The target is a helix-turn-helix transcriptional regulator from Erysipelotrichaceae: MKSPQNVVKGETMNPHEIGVTLRKLRGIRTIKTVAQALGVTESAVANWENGIRIPRDEMKKRIAEYYGVKAGEIFFEE

The starting binder is a nanobody: QVQLVETGGGLVQPGGSLRLSCTASGFTGRINLATWYRQAPGKQRELVAVILGRGGSTNYTDSVRGRFTISRDNTKNMVYLQMNSLKPEDTAVYYCNVGATDSWGQGTQVTVSS

Folding the sequences together gives this model.
């Protein structure tokens, strides 16, 4: 169990924090637009943003590239 | 409860500069994710800038890239937006947001007009 204030570098962030980050990065783009760009379903994007699922490792890289940030900044504690 | 207060807006001529500040009172922990949005009359609120991660990786919407700079000061729970080379199309109410909060401040009005 990890505390938000005592996080360990390199551990995966919790699904809720990942989801919030992805939703904020998406901005005014629709879920459909992001899903089409990434080659996934709208449900996959929604599930990530709602904290239901974490993207698989290969998809993490593609998401980060799409949003123009580093994958570690979205998906892992630094 | 997090309270967000945006300041620093105002009336400025095209080509001018403004520095916006955002105070995130009550936010616990470090600000790893911070965003600036803007909303012009009759338009949807759009993402302007993001700063993310301990290293502070940044990204910007295309229309402000090279002109705006997002930064933060975790010792003061502050987020900033330096806006240079302002254009009339930058006229909007600017809002900040931090972390996972759903709270919004009143925003700060930026008006770029000759």
């Amino acid at each position: 169990m990890k505390s938000p204030q005592n996080v360990v570098k390199g551990e995966t962030m919790n699904p809720h924090e990942i989801g919030v980050t992805l939703r904020k990065l998406r901005g005014i783009r629709t879920i459909k637009t992001v899903a089409q760009a990434l080659g996934v379903t709208e449900s996959a994007v929604a599930n990530w943003e709602n904290g239901i699922r974490i993207p698989r490792d290969e998809m993490k890289k593609r998401i980060a590239e799409y949003y123009g940030v580093k994958a570690g900044e979205i998906f892992f504690e630094e | 409860q997090v309270q967000l207060v945006e300041t620093g807006g105002g009336l400025v001529q095209p080509g001018g500069s403004l520095r916006l500040s955002c105070t995130a009172s009550g936010f616990t922990g470090r600000i790893n994710l911070a965003t600036w949005y803007r909303q012009a009359p009759g338009k949807q609120r759009e993402l302007v800038a993001v700063i993310l991660g301990r290293g502070g990786s940044t990204n910007y919407t295309d229309s402000v890239r090279g002109r705006f700079t997002i930064s933060r000061d975790n010792t003061k729970n502050m987020v900033y937006l330096q806006m240079n080379s302002l254009k009339p199309e930058d006229t909007a109410v600017y809002y900040c947001n931090v972390g996972a909060t759903d709270s919004w401040g009143q925003g700060t009005q930026v008006t770029v007009s000759s």

The site on the target spans a helical stretch from His16 to Leu25, nearby loop residues including Met13 and Ile28, and the tail from Tyr67 to Glu78. Numbering runs sequentially along each chain, without an antibody scheme. Every structure and every effect on binding here is a computer prediction, with nothing measured. Each trial mutates the baseline, the best nanobody so far.

The first trial, p.Leu33Arg/p.Leu52Met, is predicted to diminish binding. Leu33 in CDR1 packs against the target's Thr21 and Lys24, and Leu52 in CDR2 against its Thr21, Val69, Glu73 and Ile74. The variant has no reliable placement. Arginine may be repelled by Lys24, but either mutation could be responsible.

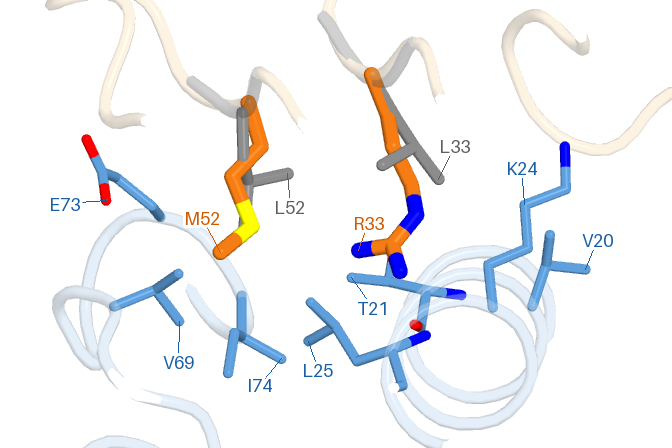
The p.Leu33Arg/p.Leu52Met variant overlaid on the baseline pose near Thr21, Lys24 and Ile74, with old side chains gray, new ones orange and target residues blue. Dashes in these pictures mark polar contacts in a single prediction; only those that persist from model to model count as bonds in the text.

With p.Ser57Asn/p.Gly99Trp, predicted binding is reduced. Ser57 in CDR2 hydrogen-bonds to the target's Glu73, and the backbone of Gly99 in CDR3 to its Lys24. Both replacements add bulk, tryptophan especially, and the complex becomes too uncertain to read.

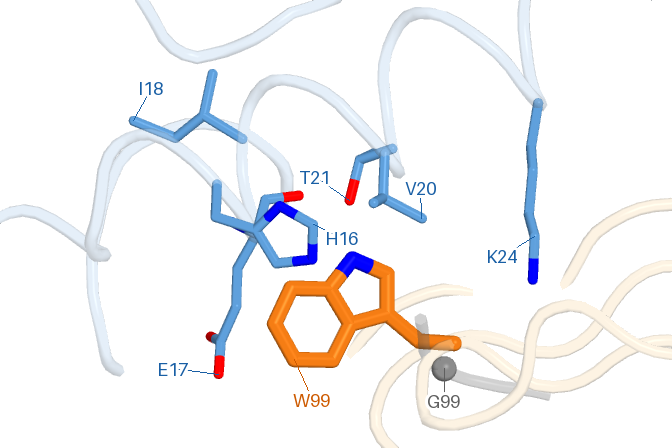
The p.Gly99Trp mutation overlaid on the baseline pose near the target's Val20, Thr21 and Lys24.

The modelled interface improves with p.Ala100Tyr. Alanine at this CDR3 position reaches only the target's Val20, while tyrosine also lies against Glu17. The ring probably covers more of the helix, outweighing a lost contact between the binder's Leu33 and the target's Thr21. Tyr100 joins the baseline.

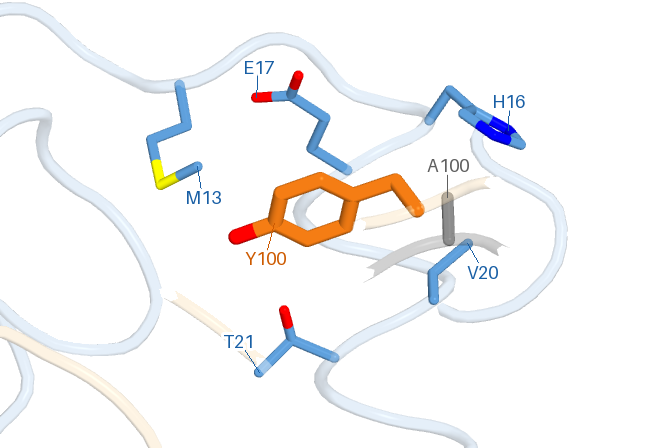
The p.Ala100Tyr mutation beside the target's Glu17 and Val20.

Next, p.Ser57Gly/p.Tyr100Phe is predicted to diminish binding. In the new baseline, Ser57 both rests on the target's Val69 and hydrogen-bonds to its Glu73; glycine keeps only a backbone bond to Glu73. Phe100 retains the tyrosine's contacts and adds the target's Met13. Lost packing at 57 is a plausible cause, though not an isolated one.

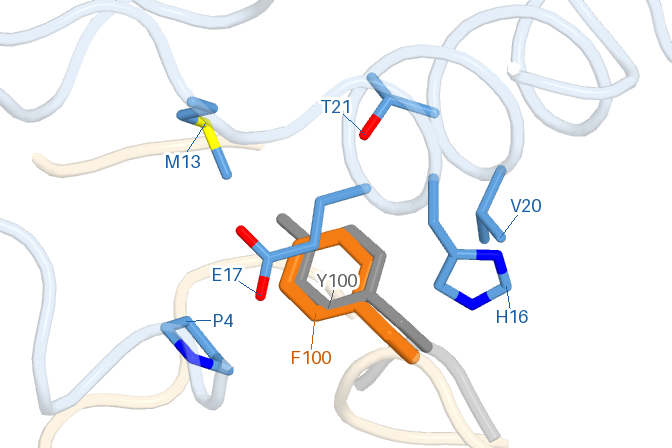
The p.Tyr100Phe mutation near the target's Met13, Glu17 and Val20.

For p.Asn59Asp, the modelled interface deteriorates. Asn59 in CDR2 now only grazes the target's Tyr67. Aspartate brushes Arg29 as well, but its charge finds no salt bridge. Such faint contacts do little to explain the result.

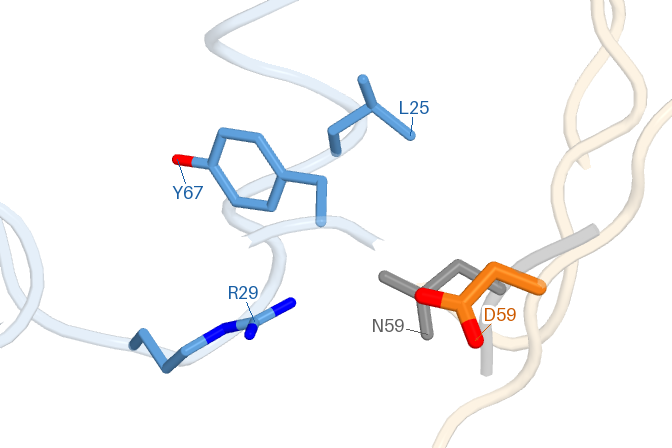
The p.Asn59Asp mutation near the target's Arg29 and Tyr67.

Predicted binding is reduced by p.Ser57Gln. Glutamine stays against the target's Val69 but gives up serine's hydrogen bond to Glu73, perhaps because it is too long. Nothing evident makes up for that loss.

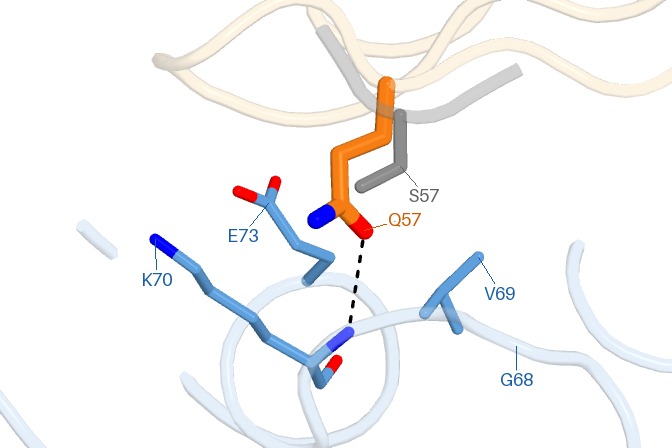
The p.Ser57Gln mutation beside the target's Val69 and Glu73.

The mutation p.Tyr100Pro is predicted to diminish binding sharply. It removes the ring that covers the target's Glu17 and Val20, and no dependable binding mode remains. Since alanine was tolerated here, proline's restricted backbone probably adds to the damage.

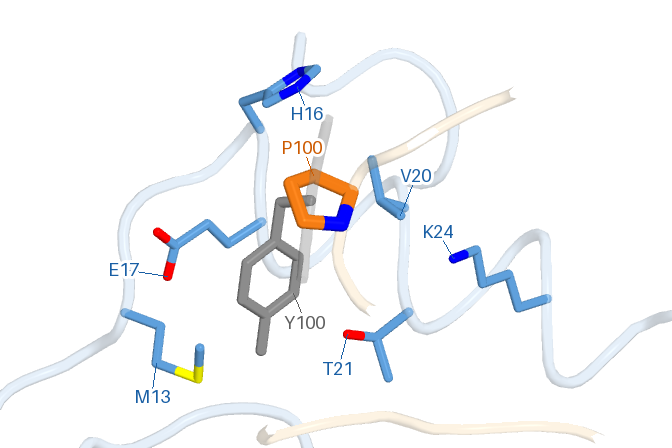
The p.Tyr100Pro mutation near the target's Glu17, Val20 and Thr21.

With p.Thr35Arg, the modelled interface deteriorates badly. Thr35 in CDR1 sits against the target's Lys24, whereas the arginine variant cannot be placed with confidence. A long, positive side chain would be expected to crowd and repel that lysine.

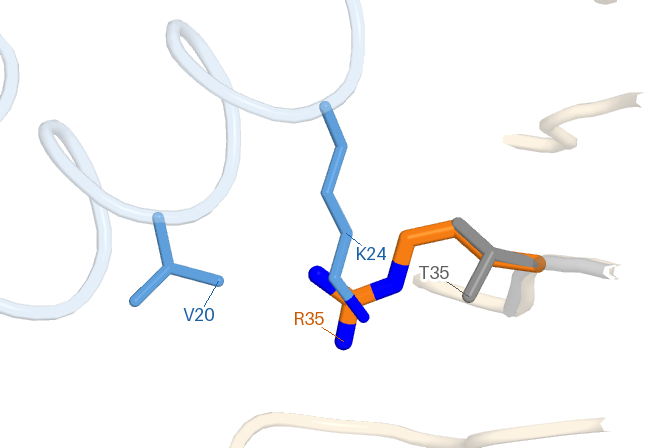
The p.Thr35Arg mutation overlaid on the baseline pose near the target's Val20 and Lys24.

The trial of p.Asn97Tyr leaves predicted binding reduced. Asn97 in CDR3 hydrogen-bonds to the target's Lys24, and tyrosine merely leans against it. The lysine's charged tip seems better served by a compact polar partner.

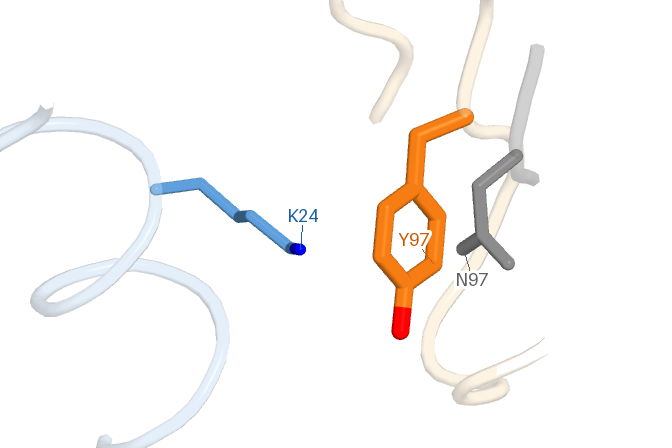
The p.Asn97Tyr mutation beside the target's Lys24.

Predicted binding is greatly reduced with p.Tyr100Asp. A short acid replaces the ring lying on the target's Glu17 and Val20, and the binder's position becomes uncertain. Aspartate likely repels the glutamate while offering little to the hydrophobic valine.

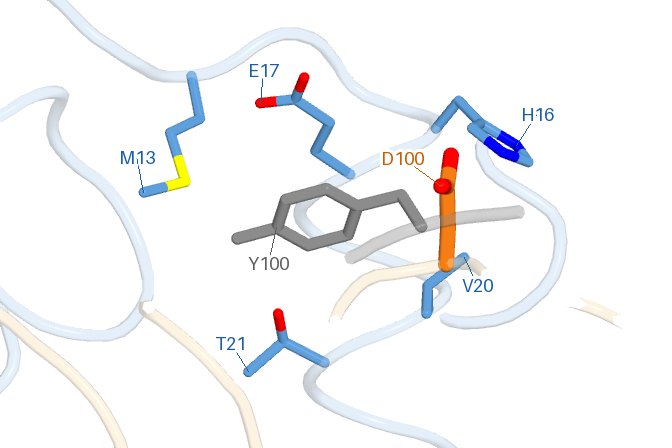
The p.Tyr100Asp mutation near the target's Glu17 and Val20.

The pair p.Ser57Thr/p.Asn59Asp is predicted to diminish binding. Threonine preserves serine's contact with the target's Val69 and its hydrogen bond to Glu73, while position 59 trades a glancing touch on Tyr67 for one on Arg29. Asp59 was unfavorable alone, so it may account for this result too.

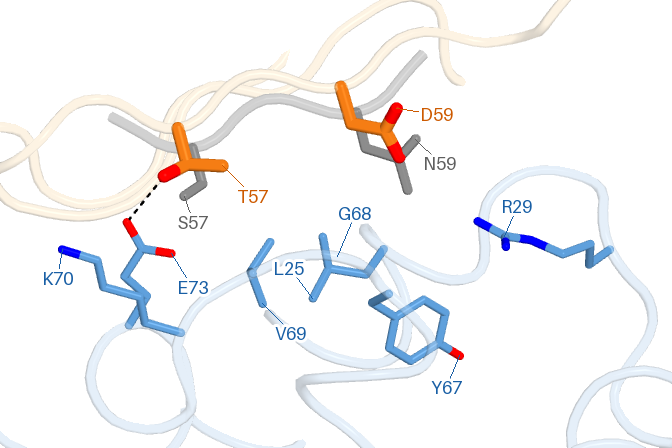
The p.Ser57Thr/p.Asn59Asp mutations near the target's Arg29, Tyr67, Val69 and Glu73.

Under p.Ser57Asn/p.Tyr100Arg, the modelled interface deteriorates severely. The pair replaces both the serine bonded to the target's Glu73 and the ring over its Glu17 and Val20, leaving no trustworthy arrangement. Arginine could in principle pair with Glu17, but no benefit shows in this combination.

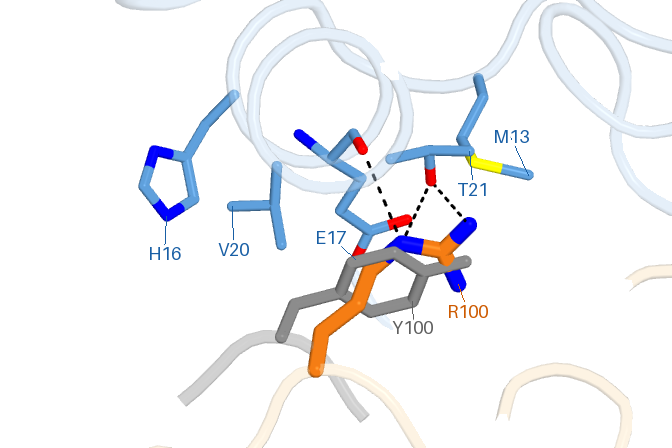
The p.Tyr100Arg mutation near the target's Glu17 and Val20.

For p.Gly99Val, predicted binding is strongly reduced. Gly99 has only a slight contact with the target's Lys24 in the baseline, and Val99 actually makes a backbone hydrogen bond to it, so the contacts do not explain the drop. CDR3 may need glycine's flexibility here.

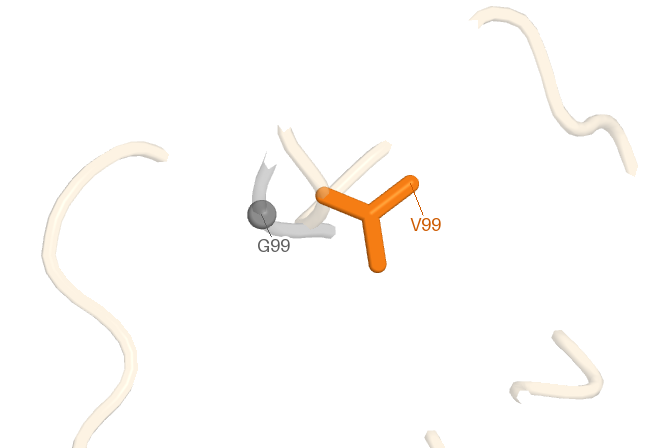
The p.Gly99Val mutation, with no target residue close enough to be drawn.

Combining p.Thr35Tyr/p.Tyr100Lys is predicted to diminish binding markedly. A large ring replaces the threonine beside the target's Lys24, and a flexible, charged chain replaces the ring on its Glu17 and Val20. No convincing complex emerges, and either crowding at 35 or lost packing at 100 could be why.

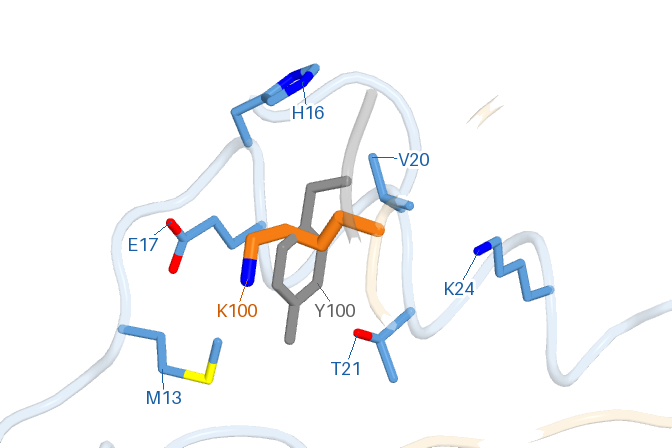
The p.Tyr100Lys mutation near the target's Glu17, Val20 and Lys24.

The modelled interface deteriorates steeply with p.Leu33Trp/p.Tyr100Phe. Leu33 rests on the target's Lys24 and Tyr100 on its Glu17 and Val20, but the variant's contacts cannot be assigned reliably. Phenylalanine preserved the ring's packing earlier, which makes the bulky tryptophan the likelier, though unproven, cause.

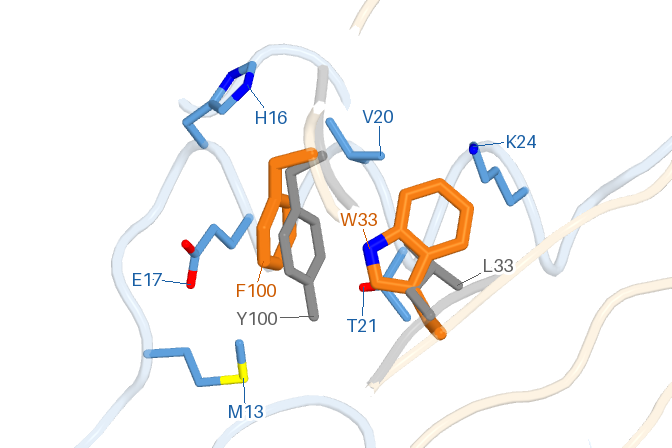
The p.Leu33Trp/p.Tyr100Phe variant overlaid on the baseline pose near the target's Glu17, Val20 and Lys24.

The mutation p.Asn32Arg is predicted to boost binding substantially. Asn32 in CDR1 scarcely reaches the target's Met13 and Glu78. Arginine packs against both, forms a salt bridge with Glu78, and hydrogen-bonds to the backbone of the target's Gly72, Glu73 and Phe76. Its length and positive tip appear well matched to this spot, where a helix ends and carbonyl oxygens lie open beside an acidic tail. Arg32 is carried into the baseline.

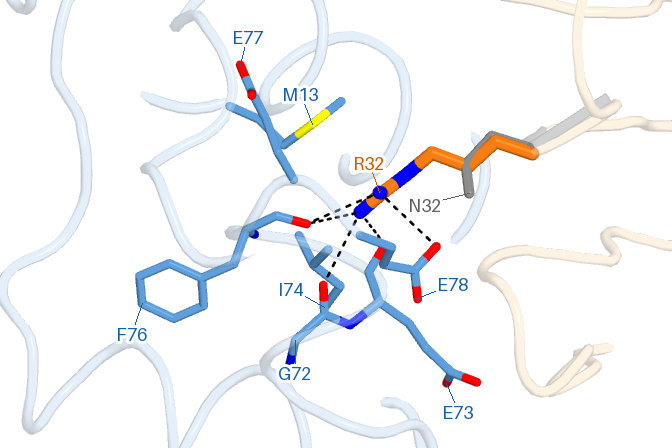
The p.Asn32Arg mutation among the target's Met13, Gly72, Glu73, Phe76 and Glu78.

With p.Gly55Arg/p.Ser57Val, predicted binding is improved. Gly55 in CDR2 only skims the target's Glu73 and Glu78, whereas arginine forms a salt bridge with Glu73 and lies along Lys70, despite their like charges. Val57 keeps the packing on the target's Val69 but loses serine's hydrogen bonds to Glu73. Meanwhile, the binder's Leu52 leaves the target's Val69 and Ile74 and regains Thr21. Arg55 plausibly takes over as the partner for Glu73, though neither mutation is tested alone. Both enter the baseline.

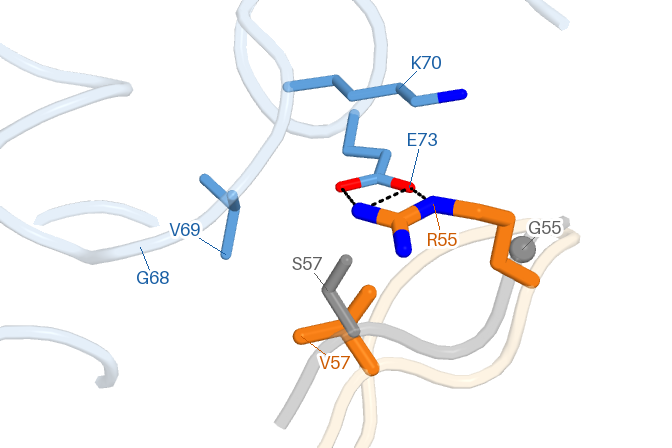
The p.Gly55Arg/p.Ser57Val mutations beside the target's Val69, Lys70 and Glu73.

For p.Arg54Val/p.Tyr100Phe, the modelled interface deteriorates sharply. Valine at this CDR2 position keeps the packing and main-chain hydrogen bond to the target's Glu78, but loses the bond from arginine's side chain to that residue's backbone. Phe100 matches the tyrosine's current contacts with the target's His16, Met13, Glu17 and Val20. That points toward the loss of Arg54, although the missing tyrosine hydroxyl may also matter.

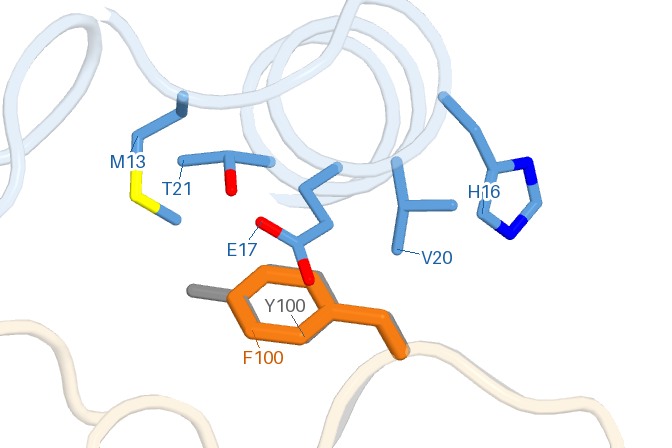
The p.Tyr100Phe mutation near the target's Met13, His16, Glu17 and Val20.

The best design overall carries p.Asn32Arg/p.Gly55Arg/p.Ser57Val/p.Ala100Tyr, with a confidently modelled interface and predicted binding far better than at the start: QVQLVETGGGLVQPGGSLRLSCTASGFTGRIRLATWYRQAPGKQRELVAVILGRRGVTNYTDSVRGRFTISRDNTKNMVYLQMNSLKPEDTAVYYCNVGYTDSWGQGTQVTVSS

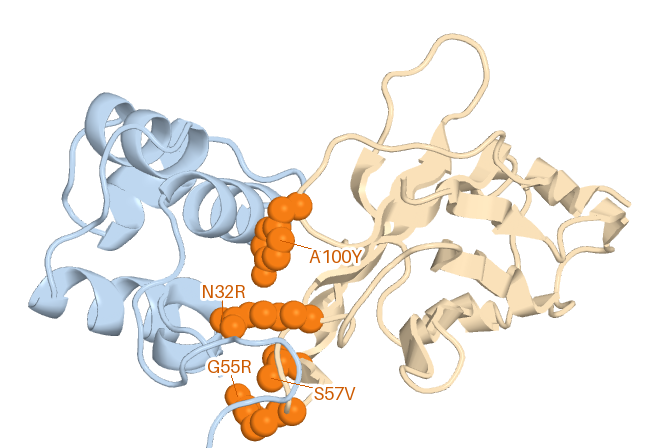
The final complex, with the target pale blue, the binder pale orange and side chains that differ from the start as orange spheres.

Against this target, the predictions favor long, positive side chains facing the acidic tail. The clearest case is the binder's Arg32, which engages Glu78 and the neighboring backbone. Arg54 also holds Glu78, while Arg55, paired with Val57 on the target's Val69, supplies a partner for Glu73. At binder position 100, they favor an aromatic ring over the target's Met13, Glu17 and Val20. Tyrosine is the supported choice, as phenylalanine appears only in double mutants with reduced predicted binding.

Around the target's Lys24, the predictions favor the modest side chains already present: Leu33 and Thr35 for packing, Asn97 for a hydrogen bond, and Gly99 in the adjoining loop. They argue against added bulk or positive charge there, against proline or aspartate at binder position 100, and against aspartate at 59.